Mutating a minibinder against an Acinetobacter calcium-binding protein

The target, a calcium-binding protein from an unclassified Acinetobacter, or possibly one domain of it: MSTEFRSFIHNNDTHGANDTIFAGSGNDLIAAGAGNDQIHAGAGNDLISSGLGVDTVIYEVLDDTDATAGHDADIWIDFNLGHQNEGTSLADFDVIKFGEKFFDGLFDVNQTDIEKFIQIEADENNHVVLKVDRDGDGEKFTSTALLVLESQQGLTLQQLLDLHQIIIA

The starting binder, 76 residues long: SSKAKRAKNRKRFRKLAKKALKALKKVAKASGGDAMVFSADTPSSGSSPKLRKALKKITKSFDKFMKERKKMRKAS

This is the structural model for those sequences.
Amino acid sequence: MSTEFRSFIHNNDTHGANDTIFAGSGNDLIAAGAGNDQIHAGAGNDLISSGLGVDTVIYEVLDDTDATAGHDADIWIDFNLGHQNEGTSLADFDVIKFGEKFFDGLFDVNQTDIEKFIQIEADENNHVVLKVDRDGDGEKFTSTALLVLESQQGLTLQQLLDLHQIIIA
Amino acid sequence: SSKAKRAKNRKRFRKLAKKALKALKKVAKASGGDAMVFSADTPSSGSSPKLRKALKKITKSFDKFMKERKKMRKAS
Repeated sequence: MSTEFRSFIHNNDTHGANDTIFAGSGNDLIAAGAGNDQIHAGAGNDLISSGLGVDTVIYEVLDDTDATAGHDADIWIDFNLGHQNEGTSLADFDVIKFGEKFFDGLFDVNQTDIEKFIQIEADENNHVVLKVDRDGDGEKFTSTALLVLESQQGLTLQQLLDLHQIIIA
Repeated sequence: SSKAKRAKNRKRFRKLAKKALKALKKVAKASGGDAMVFSADTPSSGSSPKLRKALKKITKSFDKFMKERKKMRKAS
């Protein structure tokens, strides 16, 4: 049987509770709702709606041998960029967080060119794609799509860095 | 693809994503509240007819979204 598990996850949308969500493996559908949520989408191709609040999608190492550390590629449908001219407050911007092992310990914020590890590109349909190269200049991995920010167009890596919307632990 | 074709693809893709998310809200309502639902493919003990119907709808909607996503990845 070639059945994949699919998790359909709905958080309480009426109470702004801060939740931590683990979706597991499989192609999952996640609605985190209100609150400042932490989302571990896990392996597989996931669709993420983080909702209102400051939400964080977290990328830990699930498979040390894989170019995306076992996550494959996800879509974040409603990622909010901070400090937009109208309608976005600091309280509503979202975060992408990489665990300390994600870049094989090669990333040092004081000495490392982050552009060797993280790239922002547009696909053929003008979706904003965040790509990662887990070993930067190394030969073990290559730049590979990790996360589509469907709500965004024309986004640059420098914008995310300036707004502290990317965190590398 | 042309600029107009890309805009049409993005609109269709987003419409399918929103439909799947709306179906998820119906599953939550059918389960008796805002409780998390972990898997549509795992038998739920004590499933009501209303919940089973909602789970069929979300599965169909999400599978359609994933099929459209797969087409867009091949085009890129």

The site spans target strands bearing hydrophobic F8, L29, L47 and I75, and loops bearing R6, E124 to H127, and E150. The binder meets it with two helices and the segment between them. All structures and binding effects here are inferred by computation, not observed. Each trial mutates the parent sequence, the best design so far, which changes only where stated.

1. Suppose R6I and R69A are introduced. What happens to binding? Prediction: It probably weakens greatly. Binder R6 lies against target E124 and N125, while binder R69 touches target N45 and I75 and hydrogen-bonds to the A73 backbone. The variant cannot be placed reliably, and either mutation could be responsible.

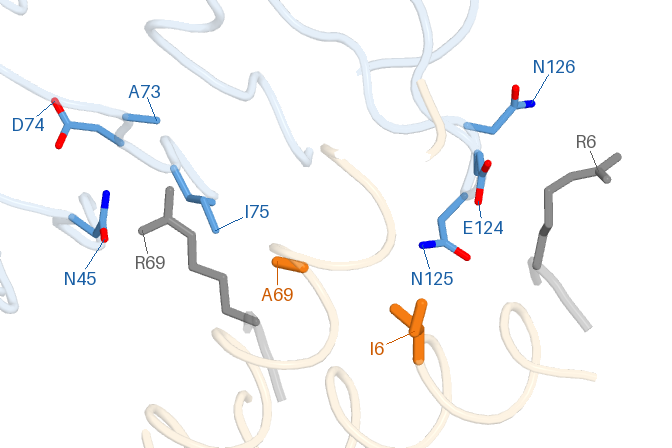
R69A and R6I overlaid on the parent's pose near target N45, I75, E124 and N125, with old side chains gray, new ones orange and target residues blue. Only one of the repeated predictions is pictured each time, with dashes for its possible hydrogen bonds; a bond that most other predictions lack is treated as absent in the text.

2. Would dropping M36F with F62W from the panel mean missing a better binder? Prediction: No, expected binding declines sharply. Binder M36 only grazes the target, but F62 nestles among target R6, F8, N27, D28 and L29. Tryptophan may be too bulky there, though no dependable pose emerges to show it.

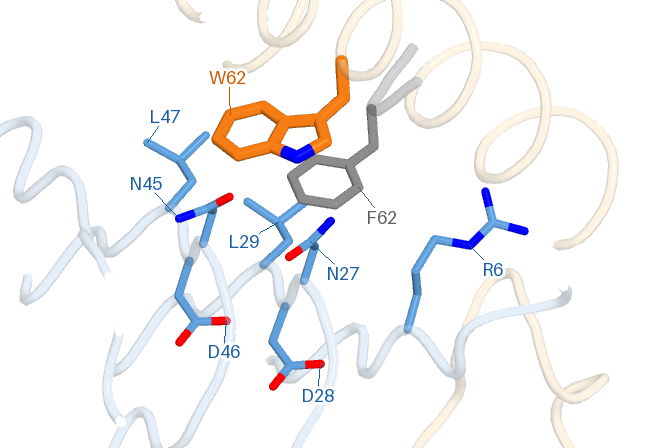
F62W overlaid on the parent's pose near target R6, N27, D28 and L29.

3. Do A35N and R69F help or harm binding? Prediction: They help, and both join the parent sequence. Binder N35 gains contact with target N11 and a hydrogen bond to the N12 backbone. Binder F69 gives up arginine's hydrogen bond but rests on target N45, A73 and I75. Both plausibly suit their surroundings, so the credit cannot be divided.

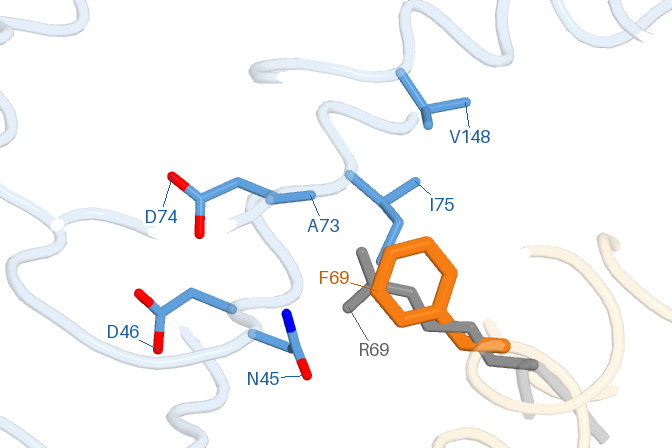
R69F beside target N45, A73 and I75.

4. Do D34F and D63A impair binding? Prediction: Yes, severely, leaving no reliable pose. In the parent, binder D34 hydrogen-bonds to target H10 and N12, and binder D63 forms a salt bridge with target R6. Removing both carboxylates probably costs useful polar contacts.

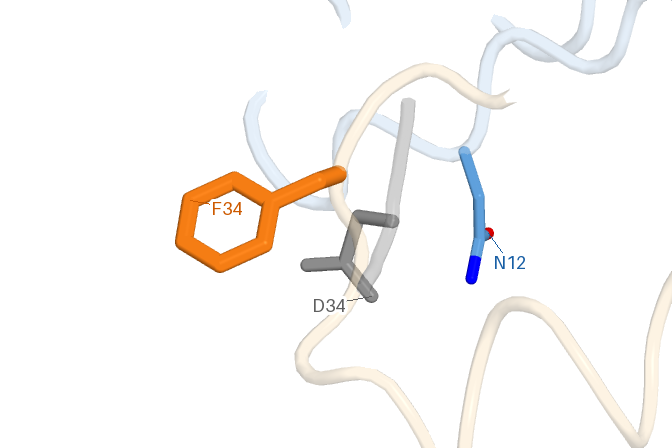
D34F beside target N12.

5. Suppose the binder receives M66T and M72H. How does binding respond? Prediction: It likely becomes much weaker. Binder H72 adds a hydrogen bond to target H127 but loses methionine's contact with V148. The shorter binder T66 loses target N45 and scarcely reaches N27. Lost packing may outweigh the new bond.

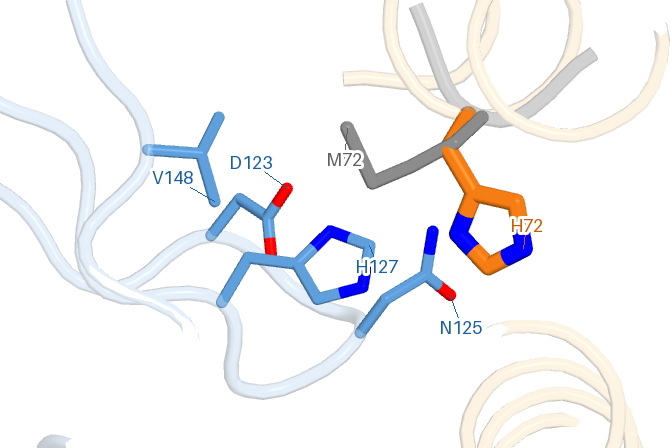
M72H beside target H127 and V148.

6. Would skipping F13H with M36L mean overlooking an improvement? Prediction: No, modelled binding declines. Binder F13 sits against target I75, H127 and E150, whereas histidine merely brushes the last two. Binder L36 keeps the backbone hydrogen bond to target H10, so lost ring packing is the likelier cause.

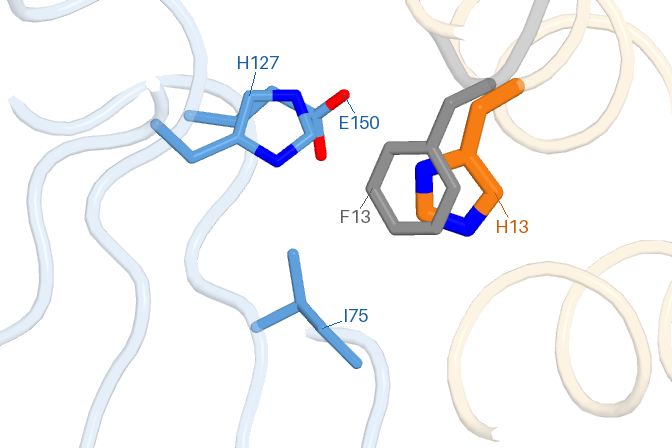
F13H beside target I75, H127 and E150.

7. Do A20M and S76G help or harm binding? Prediction: They harm it greatly. Binder A20 and S76 hardly touch target L29 and D123, respectively, and the variant's placement is uncertain. The contacts do not explain this loss.

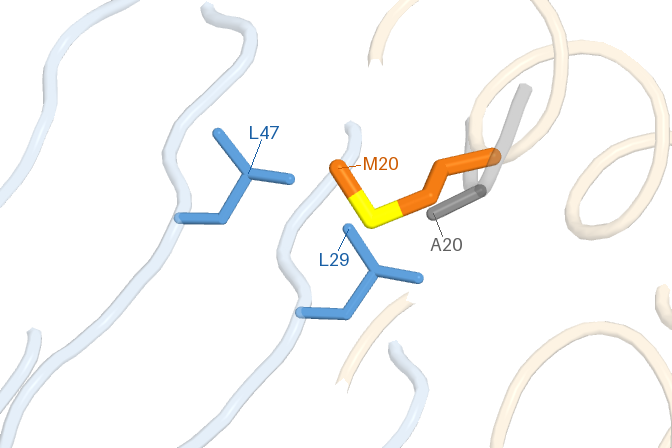
A20M overlaid on the parent's pose near target L29 and L47.

8. Do M36L and R73M impair binding? Prediction: No, they improve it, and both are carried forward. Binder M73 trades arginine's salt bridge with target D72 for contact with V148, still touching A73. Binder L36 retains the backbone bond to target H10. Nonpolar packing may contribute, as may a new hydrogen bond from binder G33 to target N12.

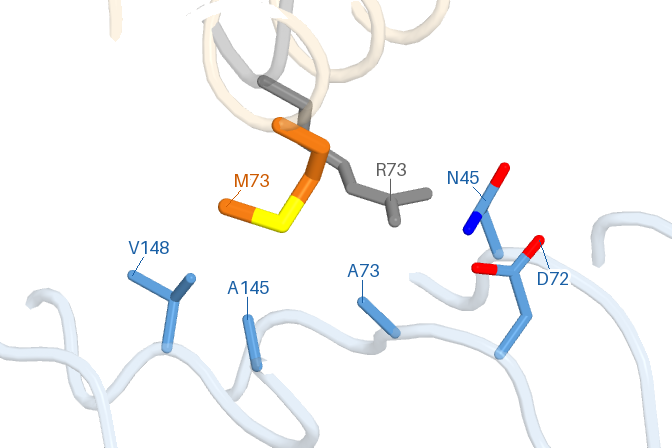
R73M beside target D72, A73 and V148.

9. Suppose R10W and N35S are introduced. What happens to binding? Prediction: It probably falls steeply. Binder W10 hydrogen-bonds to target H127 but loses arginine's contacts with N125 and N126. The pose shifts, and although binder S35 finds hydrogen bonds to target N11, D19 and A32, binder F13 leaves target H127 and E150. The new bonds apparently cannot compensate.

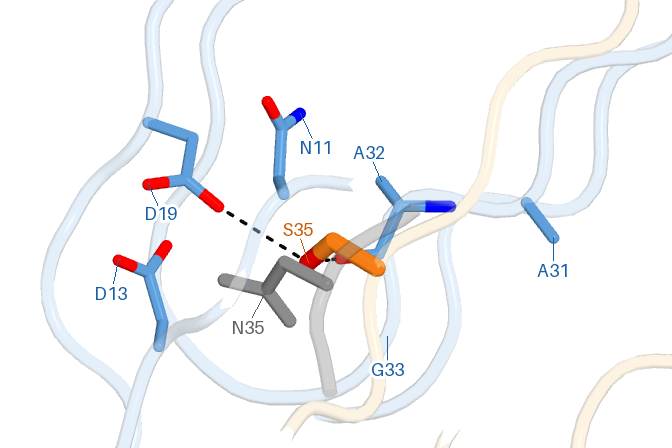
N35S near target N11, D19 and A32, with the parent overlaid on the new pose.

10. Would leaving out R6K with F69H mean missing a better binder? Prediction: No, expected binding is far weaker, with no trustworthy pose. Binder R6 touches target N125, while binder F69 now spans target N45, A73, D74, I75 and V148. A smaller, more polar ring may cover that patch poorly, though lysine could also contribute.

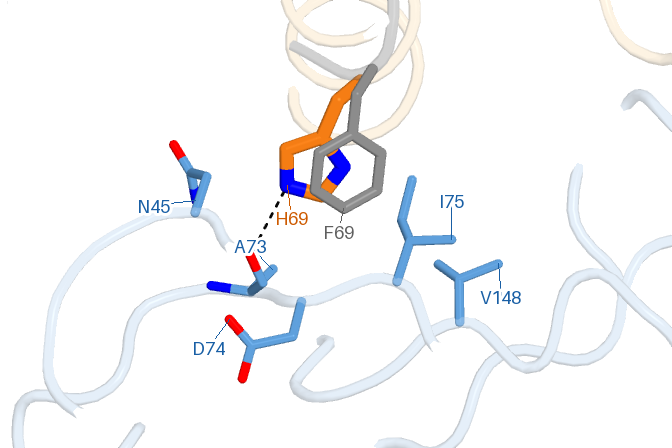
F69H beside target N45, A73, D74, I75 and V148.

11. Do F13Y and D41L help or harm binding? Prediction: They harm it. Binder Y13 gains a hydrogen bond to target E150 but loses H127. Binder L41 keeps only target F5, giving up aspartate's salt bridge and hydrogen bond with target R6. Either loss could matter.

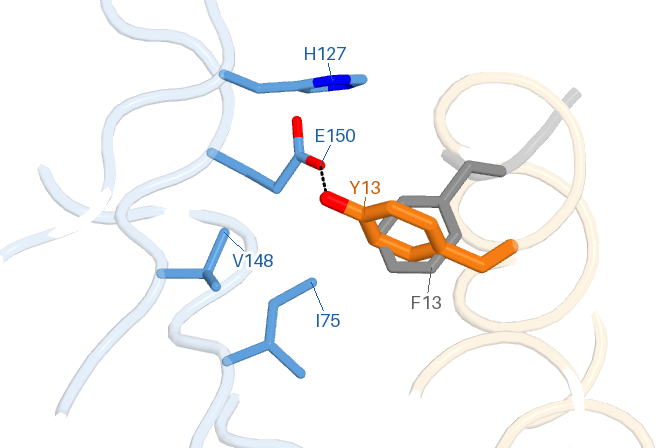
F13Y beside target I75, H127 and E150.

12. Do A40D and A75V impair binding? Prediction: No, it stays about the same, and the parent sequence stands. Binder D40 gains a salt bridge with target R6 as binder D41 loses its own, perhaps an even exchange. Alanine's contact with target F8 also goes, while binder position 75 still only skims target E124.

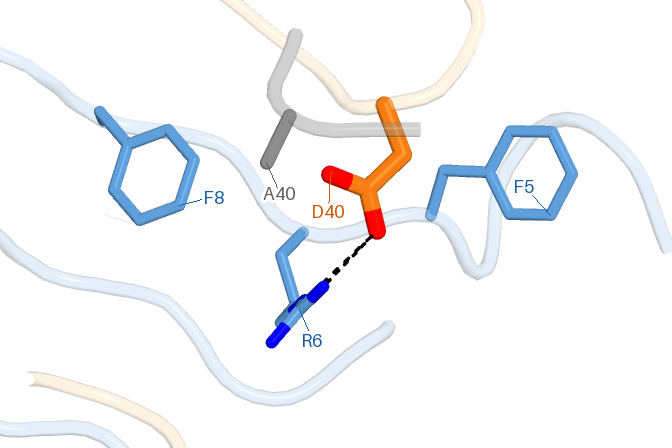
A40D beside target F5, R6 and F8.

13. Suppose the binder receives L21A and F62I. How does binding respond? Prediction: It likely weakens drastically, and no credible pose remains. Binder L21 covers target L29 and S49, and binder F62 reaches target F8, L29 and L47, among others. Shrinking both probably leaves this hydrophobic surface underfilled.

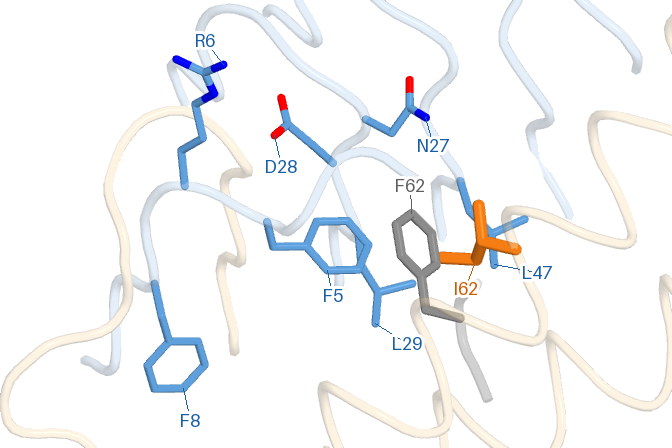
F62I beside target R6, F8, L29 and L47.

14. Would dropping A40D with I58L mean overlooking an improvement? Prediction: Yes, modelled binding improves, and both enter the parent sequence. Binder D40 again takes over the salt bridge to target R6, now keeping contact with F8. Binder L58 touches target F8, as isoleucine does. Comparison with trial 12 suggests that leucine contributes, but the contacts do not show how.

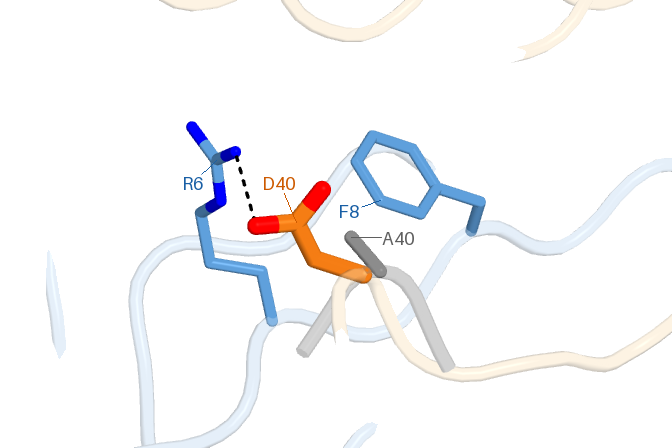
A40D beside target R6 and F8.

15. Do V37N and K70R help or harm binding? Prediction: Neither, really, so they are not kept. Binder position 37 still contacts target I9, and binder position 70 stays at the fringe of target N27 and N45, consistent with little change.

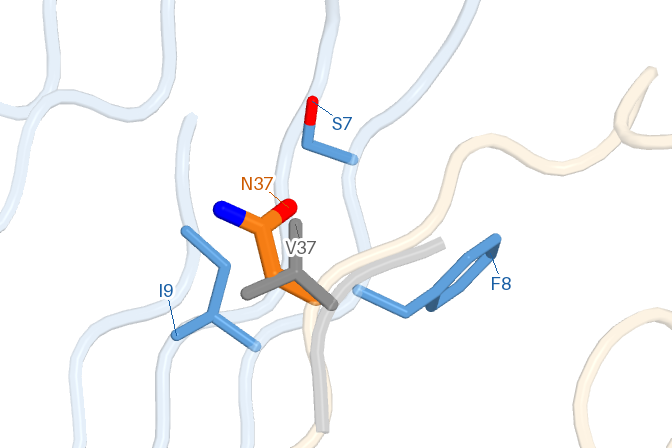
V37N beside target S7, F8 and I9.

16. Do A20M and F65L impair binding? Prediction: Yes, greatly. Binder M20 makes fuller contact with target L29 and L47, but binder L21 and A17 lose those respective partners. Binder L65 keeps target L47 and loses I75. Methionine may crowd its neighbors, which would also fit trial 7, though neither trial isolates it.

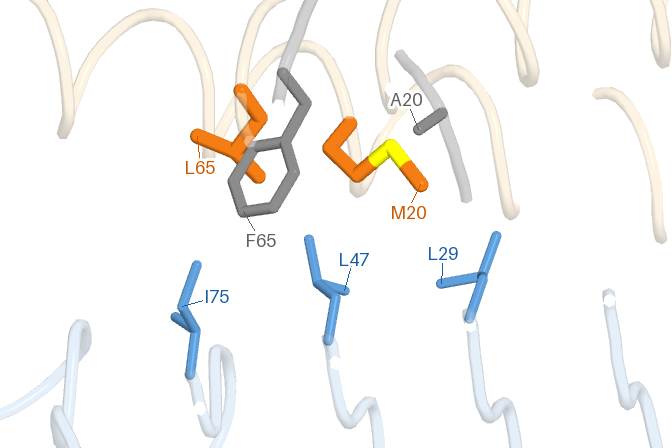
A20M and F65L beside target L29, L47 and I75.

17. Suppose A17E and L21V are introduced. What happens to binding? Prediction: It probably weakens sharply, with no reliable placement. Binder A17 faces target L47 and I77, a hydrophobic setting likely to resist a larger, charged glutamate. Binder V21 may also fall short of leucine's partners, target L29 and S49.

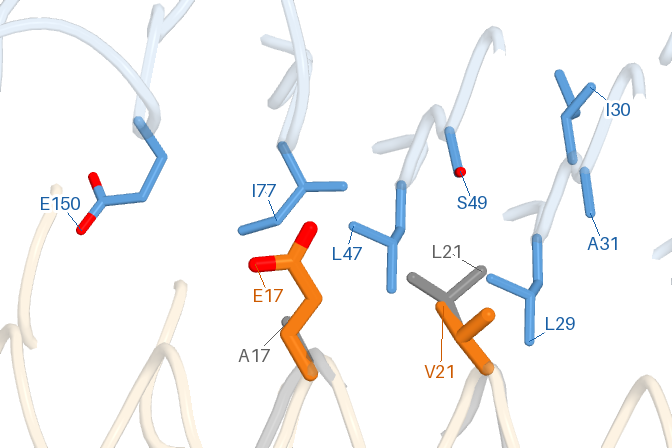
L21V and A17E overlaid on the parent's pose near target L29, L47, S49 and I77.

The best design carries A35N, M36L, A40D, I58L, R69F and R73M. It is predicted to bind far better than the starting binder, with a confidently modelled interface.

Its sequence: SSKAKRAKNRKRFRKLAKKALKALKKVAKASGGDNLVFSDDTPSSGSSPKLRKALKKLTKSFDKFMKEFKKMMKAS

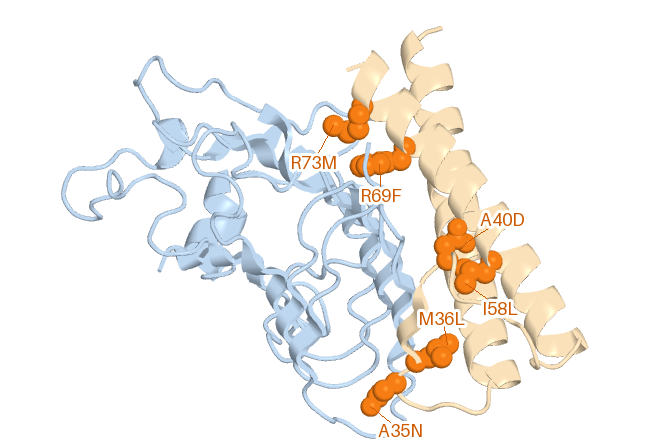
The final complex, with the target pale blue, the binder pale orange and side chains that differ from the start as orange spheres.

What does this target want? Because mutations come in pairs, preferences at single positions are inferences. The predictions favor a closely fitted hydrophobic center: binder F62 and L58 on target F8, binder L21 on target L29, and binder F13, F65 and F69 around target I75. Alanine appears to suit binder positions 17 and 20, and methionine suits 66, 72 and 73, beside target N27, H127 and A73, respectively.

Around that center, they favor polar partners. Binder D40 and D63 pair with target R6, binder R6 and R10 meet the target's N125 loop, and binder N35 lies against target N11. Binder positions 36, 38 and 40 form backbone hydrogen bonds with target H10, F8 and R6.

The predictions disfavor variants that make the central phenylalanines smaller, larger or more polar, shorten binder L21 or M66, or add bulk or charge at binder positions 17 and 20. They also caution against gaining a hydrogen bond at the expense of existing packing.